Nanobody substitutions against a SpoIIAA-like protein

The target is a SpoIIAA-like protein from Methylomagnum ishizawai.

Target sequence: MWRVTYHSDNGVVEAVFGGELTPDELRTAVEATLEAARRHANFLVLADCLELRGGHSLFDLYALVDFLEASGIPPNFKEALLMPGAGREWFEGVEFWETACLNRGLAVRIFSDRAAALAWLLE

Starting nanobody, numbered sequentially rather than by an antibody scheme: QVQLVESGGGLVQVGGSLRLSCVVSGSVSSLPLMGWYRQAPGKRREMVADIFEGDFTLYAGSVKGRFTISRDNAKKTSYLQMNNVKPEDTGVYYCRLRGRDDYWGQGTQVTVSS

Structure prediction before any mutation:
Amino acid sequence: MWRVTYHSDNGVVEAVFGGELTPDELRTAVEATLEAARRHANFLVLADCLELRGGHSLFDLYALVDFLEASGIPPNFKEALLMPGAGREWFEGVEFWETACLNRGLAVRIFSDRAAALAWLLE
Amino acid sequence: QVQLVESGGGLVQVGGSLRLSCVVSGSVSSLPLMGWYRQAPGKRREMVADIFEGDFTLYAGSVKGRFTISRDNAKKTSYLQMNNVKPEDTGVYYCRLRGRDDYWGQGTQVTVSS
């Protein structure tokens, strides 16, 4: 399941991901996140992946990064990806997302600490 | 023009090893998704392995643990290390490059004999 919330106090769009998401569910969540960012004219995104377990392949993520790049992301876009500390094999998708986004010039970074993630987003 | 040229195919005994190479030539600025596919006689072409940017990999269940995909971006080359080969691994192996466009190599024959 997923949820998107805009935090008017700091201008951050928070997307929370939990359990397994199909490729279609994940795409819908990304679209909702971008819609919130456009609605509030604020492209600071916190993606909470602490409970994300999978439900999609690296190929699904590759296609989604292409979709994201084609959607017209502004240059001030920043996304902090919140994941558990210590590497876990199923979280490879989160690391792939960071790598694929960085290779396309998108400011995306992984954090294990929510406060550090927010500090980076608000710099 | 972008071209993909496979090499390293041939005859290999059951349980043996073989290494395939695919060299990408032409005007290509990046190699975001390289893969290996195979086609056995009378069967559809199937995915064997993919390697993504950042060297993340995906394998068909039938080859996982036996085959390893890798690449050398400086040489624009993808490799498929085939270990502990089985008769069902016999087929024509194709290199694929996906990105803005989709490119295929000509294929290289692998024949597993007992």

All structures and binding changes here are computed, not measured, and reflect how a prediction model rates each variant's interface.

Does a variant with P32D in the binder's CDR1 and G54S in its CDR2 bind the target more tightly than the starting design does? No, it is predicted to bind less tightly. The substitutions trade a rigid proline for an acid and a flexible glycine for a small polar residue. Neither design settles into a reliable position on the target, so contacts cannot explain the difference. The starting sequence remains the working design.

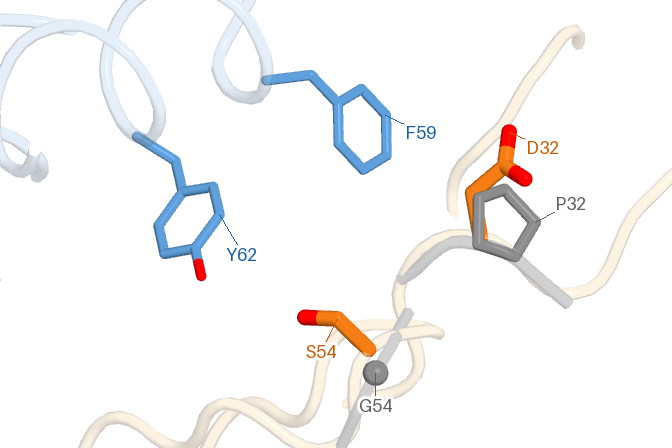
P32D and G54S near target Phe59 and Tyr62, with the earlier binder overlaid on the variant's pose, old side chains in gray, new ones in orange and target residues in blue. Throughout, dashed lines are the polar contacts of just the one model drawn; the description keeps to bonds found in a majority of the models.

Suppose F52M and E53L were present in CDR2. Would the nanobody become a poorer binder? Yes, a poorer one, according to the model. An aromatic ring becomes a flexible chain, and its acidic neighbor becomes hydrophobic. The placement is still uncertain, so the loss cannot be traced to any interaction, and both substitutions are dropped.

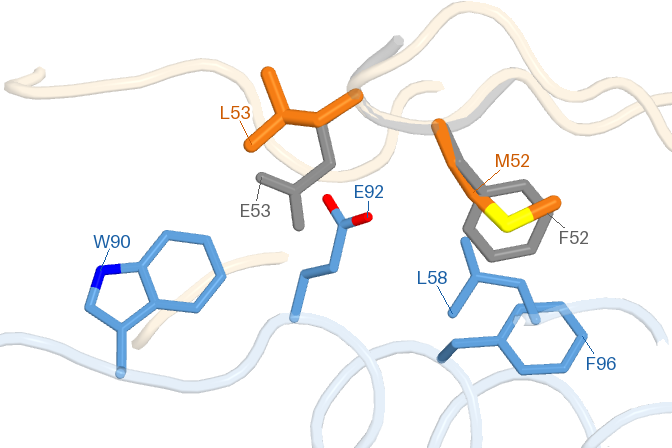
F52M and E53L with target Leu58, Trp90, Glu92 and Phe96, the earlier binder overlaid on the variant's pose.

Would the G54A variant bind more weakly than the working design, or more strongly? More weakly, the prediction suggests. Both serine and alanine at binder position 54 have now appeared in poorer variants, so this loop may need the backbone freedom of glycine. Without a dependable model of the complex, that is only a guess. Gly54 stays.

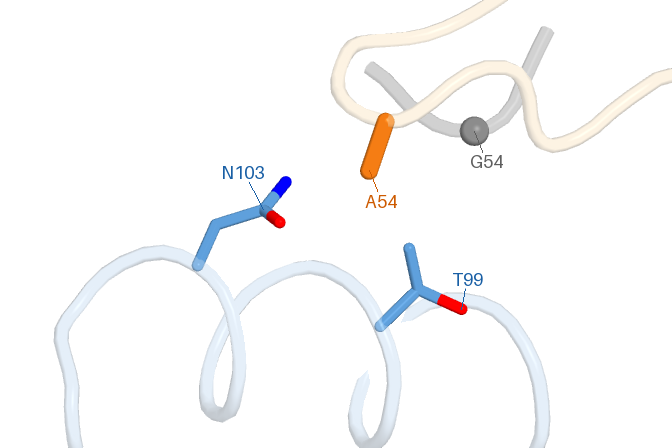
G54A with target Thr99 and Asn103.

Does the R98L variant, altered in CDR3, bind more tightly than the working design? Yes, far more tightly in the prediction. With arginine here the binder has no well-defined position. With leucine it docks convincingly, and the new side chain rests against target Phe59 and Tyr62, aromatic residues about one helical turn apart. Leucine can cover such rings without burying a charge, which probably explains its advantage over arginine. The R98L variant becomes the working design.

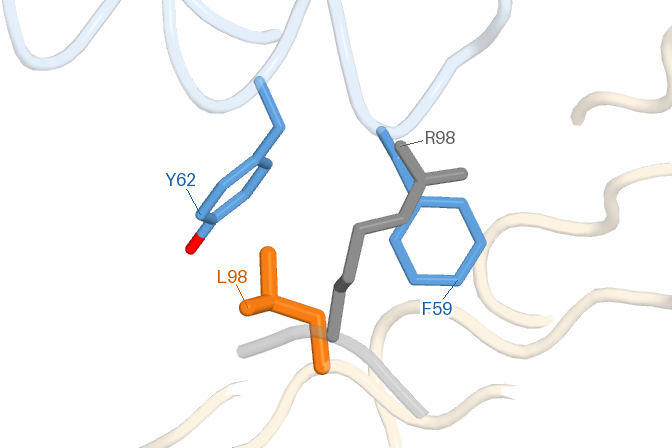
R98L with target Phe59 and Tyr62, the earlier binder overlaid on the variant's pose.

Suppose L58R were added in CDR2. Would this make a poorer binder? Yes, a much poorer one is predicted. The binder's Leu58 lies against target Ser57, Leu58, Phe91 and Glu92, and with arginine in its place the model can no longer position the binder reliably. A salt bridge to target Glu92 might look attractive, but a long, charged side chain seems hard to fit among these neighbors. The substitution is discarded.

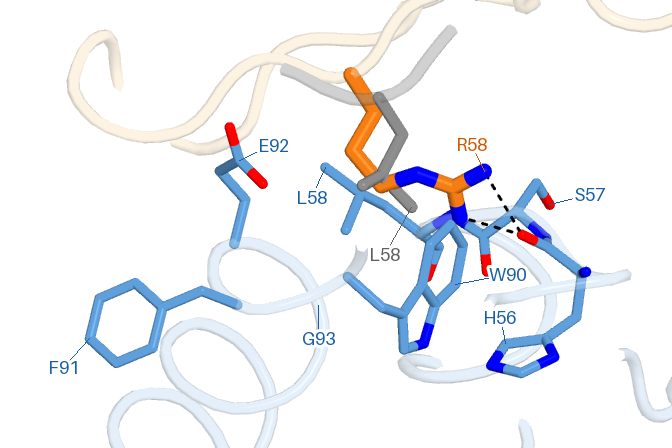
Binder L58R with target residues including Ser57, Leu58, Phe91 and Glu92.

Would G99S in CDR3 weaken binding or strengthen it? Probably neither, as the computed binding is roughly equal. Although binder position 99 is next to Leu98, neither glycine nor serine touches the target consistently in these models. The added hydroxyl has no apparent partner there, and the working design keeps its glycine.

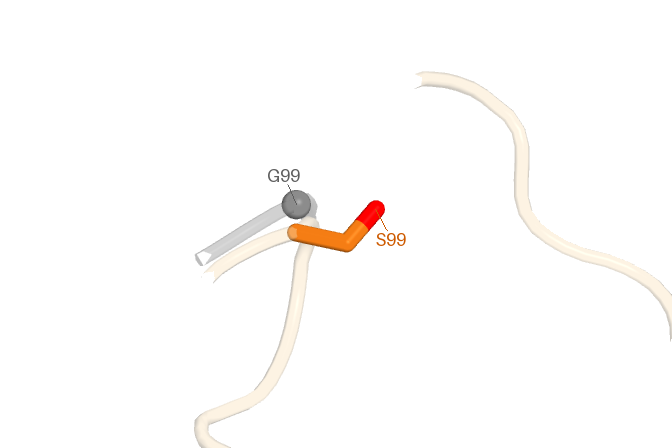
G99S, with no target residue near enough to be drawn.

Does the V28I variant bind more tightly than the working design? No, it is expected to bind about as tightly. This CDR1 position makes no lasting contact with the target as either valine or isoleucine, so the extra carbon has nothing to cover. Val28 is retained.

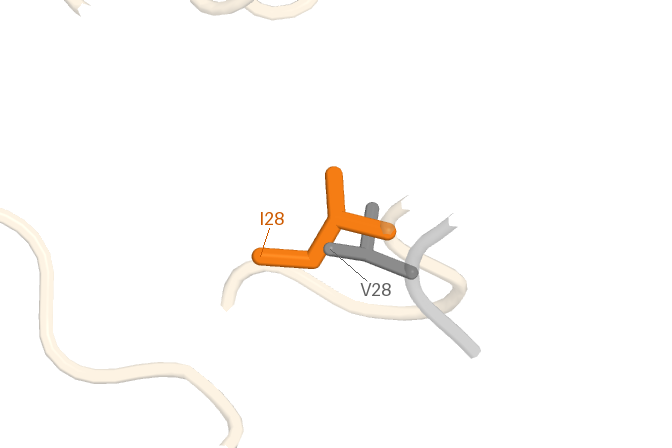
V28I, with no target residue within drawing range.

Suppose L33Y in CDR1 and L58F in CDR2 were present together. Would the binder become poorer? Yes, far poorer in the model. The binder's Leu33 sits against target Leu58, Phe59 and Tyr62, while its Leu58 meets target Ser57, Leu58, Phe91 and Glu92. With both enlarged to aromatic residues, the well-defined binding arrangement disappears. Crowding is a plausible cause, though either ring or both could be responsible. Neither is kept.

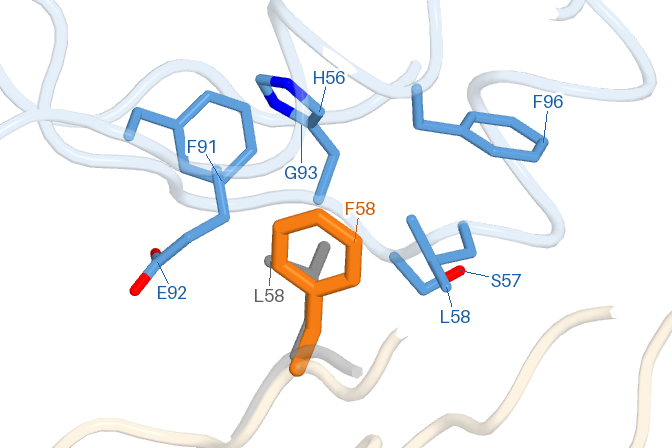
L58F, from the variant laid onto the earlier design's pose, with target residues including Ser57, Leu58, Phe91, Glu92 and Phe96.

Would a variant with D50F and F52E, both in CDR2, bind more weakly or more strongly? More weakly, by the model's estimate. In the working design, binder Asp50 hydrogen-bonds to the backbone of target Leu58 and lies against Leu58 and Phe59, while binder Phe52 contacts target Tyr62 and Phe96. The variant docks differently, with its Phe50 against target Phe96 and its Glu52 touching and hydrogen-bonding to target Tyr62. These contacts apparently do not make up for the original ones. Aspartate suits the start of a helix, where backbone NH groups lack partners, and phenylalanine cannot do that job. Still, the two effects cannot be separated, and both substitutions are set aside.

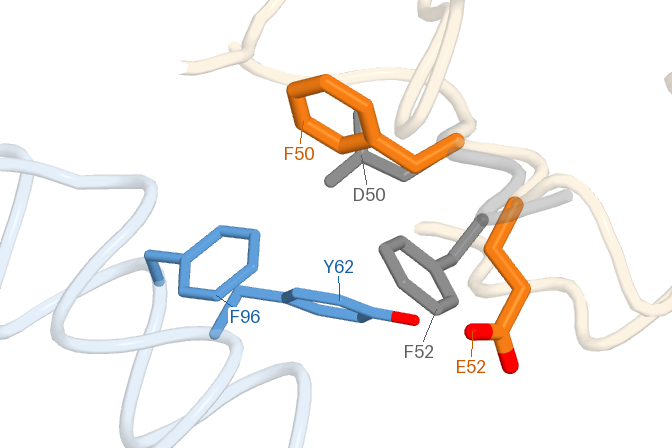
D50F and F52E with target Tyr62 and Phe96, the earlier binder overlaid on the variant's pose.

Does the variant with T57N in CDR2 and R96Y in CDR3 bind more tightly than the working design? No, its predicted binding is about the same. Binder position 57 only grazes target Leu58 and Glu92 with either residue, and Tyr96 leans on target Phe59 as Arg96 does. Nearby, binder Asp50 gives up its packing against target Phe59 but gains a hydrogen bond to that residue's backbone and a contact with Ser57. Binder Phe56 also reaches target Leu58. These changes bring no net benefit, and the working design is unchanged.

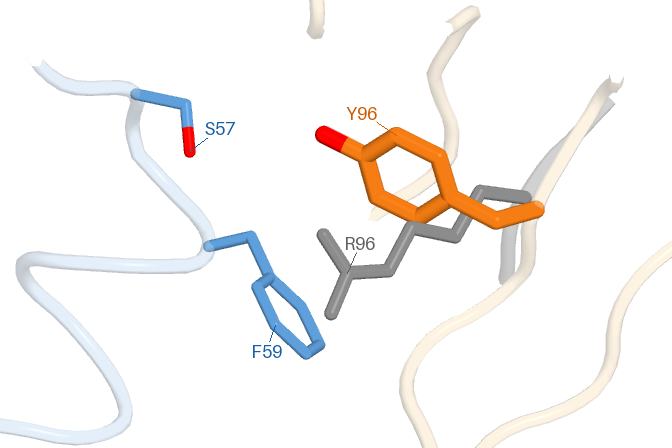
R96Y with target Ser57 and Phe59.

Suppose L98V were present. Would the nanobody become a poorer binder? Yes, the model expects a far poorer one. Binder Leu98 covers target Phe59 and Tyr62, and with valine the complex loses its dependable geometry. Valine is also hydrophobic, but it is shorter and branches close to the backbone. The position therefore seems to need the reach and shape of leucine as well as a nonpolar surface. Leu98 stays.

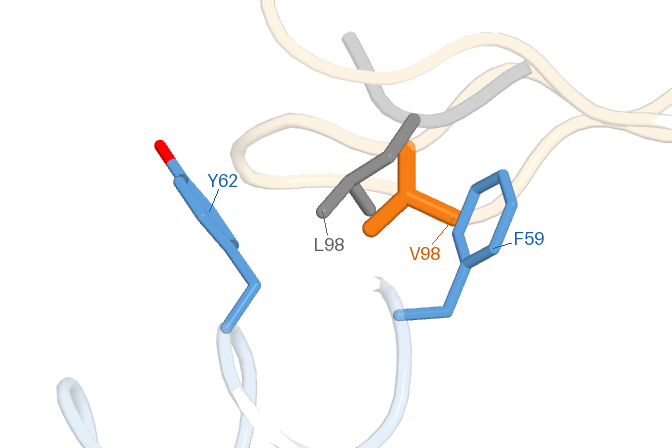
L98V with target Phe59 and Tyr62.

Would the L58G variant bind more weakly than the working design, or more strongly? More strongly, the prediction indicates. Removing the binder's side chain gives up its contacts with target Ser57, Phe91 and Glu92 and leaves only a light touch on target Leu58. In return, binder Pro32 meets target Tyr62, framework Tyr37 meets target Phe59, and binder Asp50 adds a hydrogen bond to the Phe59 backbone. The leucine may have been keeping the binder from seating fully. That reading also fits the poor results with arginine and, in a paired substitution, phenylalanine at this position. L58G joins R98L in the working design.

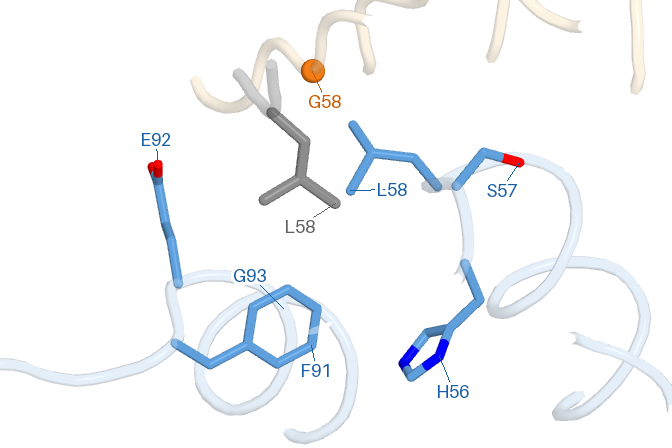
Binder L58G with target residues including Ser57, Leu58, Phe91 and Glu92.

Does a variant with F52A and R96W bind more tightly than the working design? No, far less tightly in the prediction. Binder Ala52 still touches target Phe96 but loses the contact Phe52 makes with target Tyr62. Binder Trp96 lies against target Phe59, as the arginine does. The losses spread further, since binder Leu33 parts from target Tyr62, and binder Tyr37 and Asp50 no longer pack against Phe59. The alanine may leave a gap, the bulky tryptophan may displace its neighbors, or both. Neither substitution is carried forward.

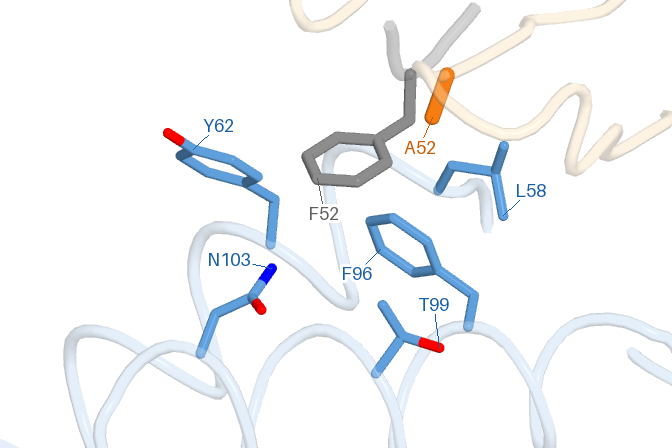
F52A with target Leu58, Tyr62, Phe96, Thr99 and Asn103.

Suppose L33I and G99S were both present. Would the binder become poorer? No, it is predicted to be about as good as before. Binder Ile33 meets target Leu58, Phe59 and Tyr62 just as leucine does, so this hydrophobic patch appears to accept either shape. Binder position 99 now brushes target Tyr62 and Asp66, whether it is glycine or serine. Binder Leu98 picks up a contact with target Ala63 without any evident gain, and the working design stays as it is.

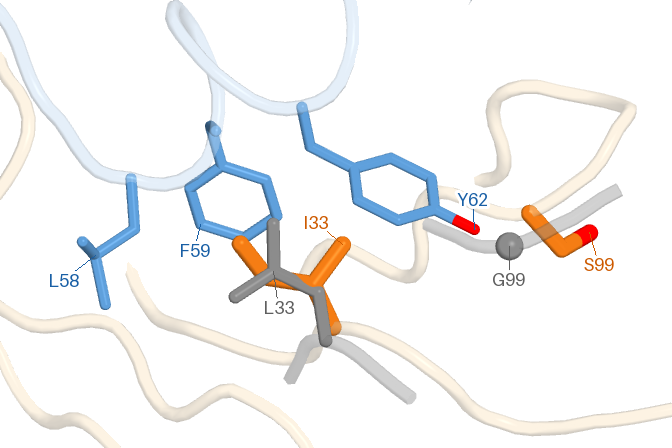
L33I and G99S with target Leu58, Phe59 and Tyr62.

Would a variant with L33V in CDR1 and D55N in CDR2 bind more weakly or more strongly? More strongly, according to the model. Binder Val33 keeps the contacts with target Leu58, Phe59 and Tyr62 using a smaller side chain. Binder Asp55 lightly touches target Glu92, whereas Asn55 has no persistent contact, and the neighboring binder Phe56 now reaches target Leu58. Valine may allow a snugger fit, and asparagine may relieve repulsion between two acids. Neither is tested alone, so the gain belongs to the pair, and both enter the working design.

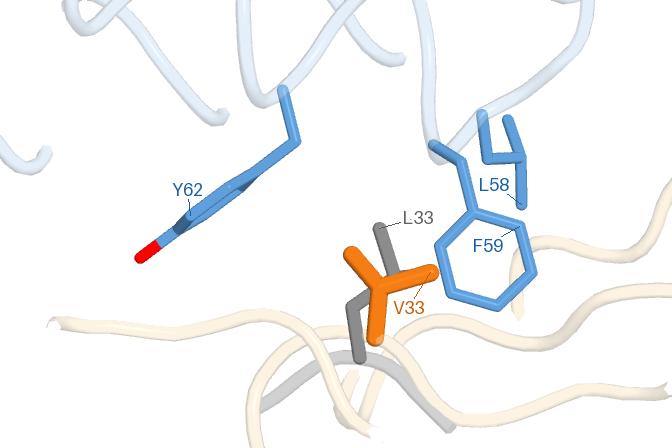
L33V with target Leu58, Phe59 and Tyr62.

Does the variant with F52Y and L98I bind more tightly than the working design? No, it is computed to bind less tightly. Binder Phe52, which now contacts only target Phe96, becomes a tyrosine that also touches Tyr62 and hydrogen-bonds to Asn103. Binder Ile98 keeps target Phe59 and Tyr62 and adds Ala63. The contacts grow and so do not explain the decline. Isoleucine branches near the backbone like the valine that fares badly at position 98, but the tyrosine could equally be responsible. Both are dropped.

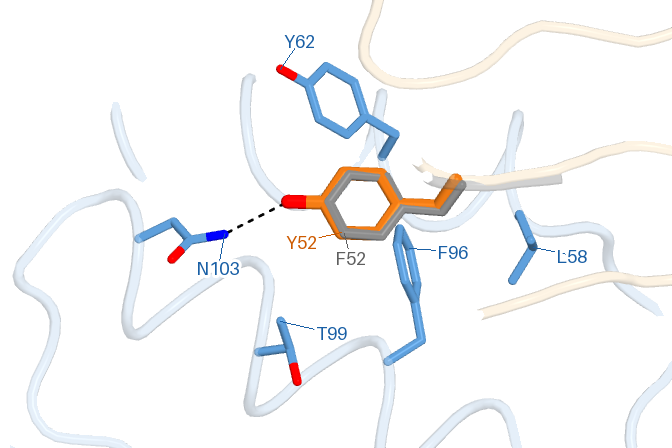
F52Y with target Leu58, Tyr62, Phe96, Thr99 and Asn103.

Suppose G35I were present at the end of CDR1. Would this make a poorer binder? Yes, a much poorer one is expected. Binder Gly35 only just touches target Phe59. With isoleucine, the nanobody docks in a different way and the new side chain lies against target Tyr62 and Phe96. Glycine probably leaves room for the Phe59 ring, and filling that space may force the binder into a less favorable position. Gly35 is retained.

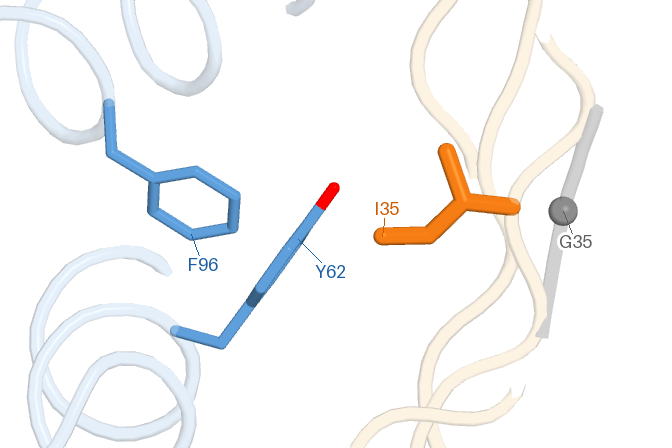
G35I with target Tyr62 and Phe96, the earlier binder overlaid on the variant's pose.

The best design overall carries L33V, D55N, L58G and R98L. It is predicted to bind far better than the starting nanobody, and its interface is modelled with confidence.

Final sequence: QVQLVESGGGLVQVGGSLRLSCVVSGSVSSLPVMGWYRQAPGKRREMVADIFEGNFTGYAGSVKGRFTISRDNAKKTSYLQMNNVKPEDTGVYYCRLLGRDDYWGQGTQVTVSS

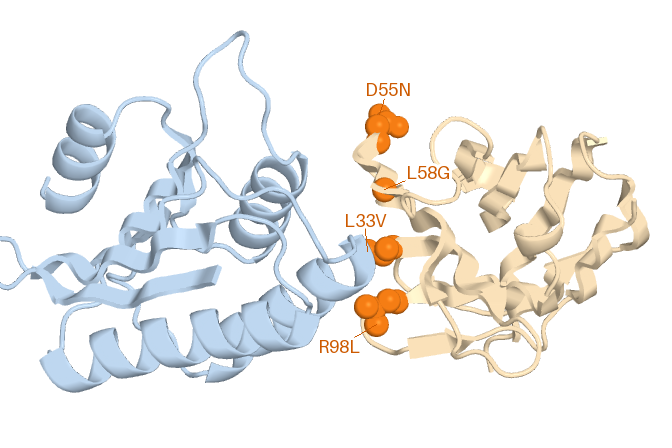
The whole final complex, with the target in pale blue, the binder in pale orange and side chains that differ from the start as orange spheres.

The predictions favor a binder that fits closely around the target's helical patch of Leu58, Phe59 and Tyr62. Binder position 98 does best as leucine, covering Phe59 and Tyr62, and position 33 suits an aliphatic residue, valine in the best design. Binder Tyr37 and Arg96 also flank Phe59, while Pro32 meets Tyr62 and Met47 meets target Ser57. Binder Asp50 supplies the polar anchor by hydrogen-bonding to the backbone of target Leu58 and Phe59. Binder Phe52 and Phe56 extend the hydrophobic contact to target Phe96, with Phe56 also touching Leu58, Glu95 and Thr99.

Space appears to matter as much as contact, and the predictions favor glycine at binder positions 35 and 58. They argue against bulk at those positions and against arginine or valine at 98. Every variant that replaces binder Asp50 or Phe52 also fares worse, although always alongside another substitution. Small changes at binder positions 28 and 99 make little difference, and added contacts alone do not ensure better predicted binding.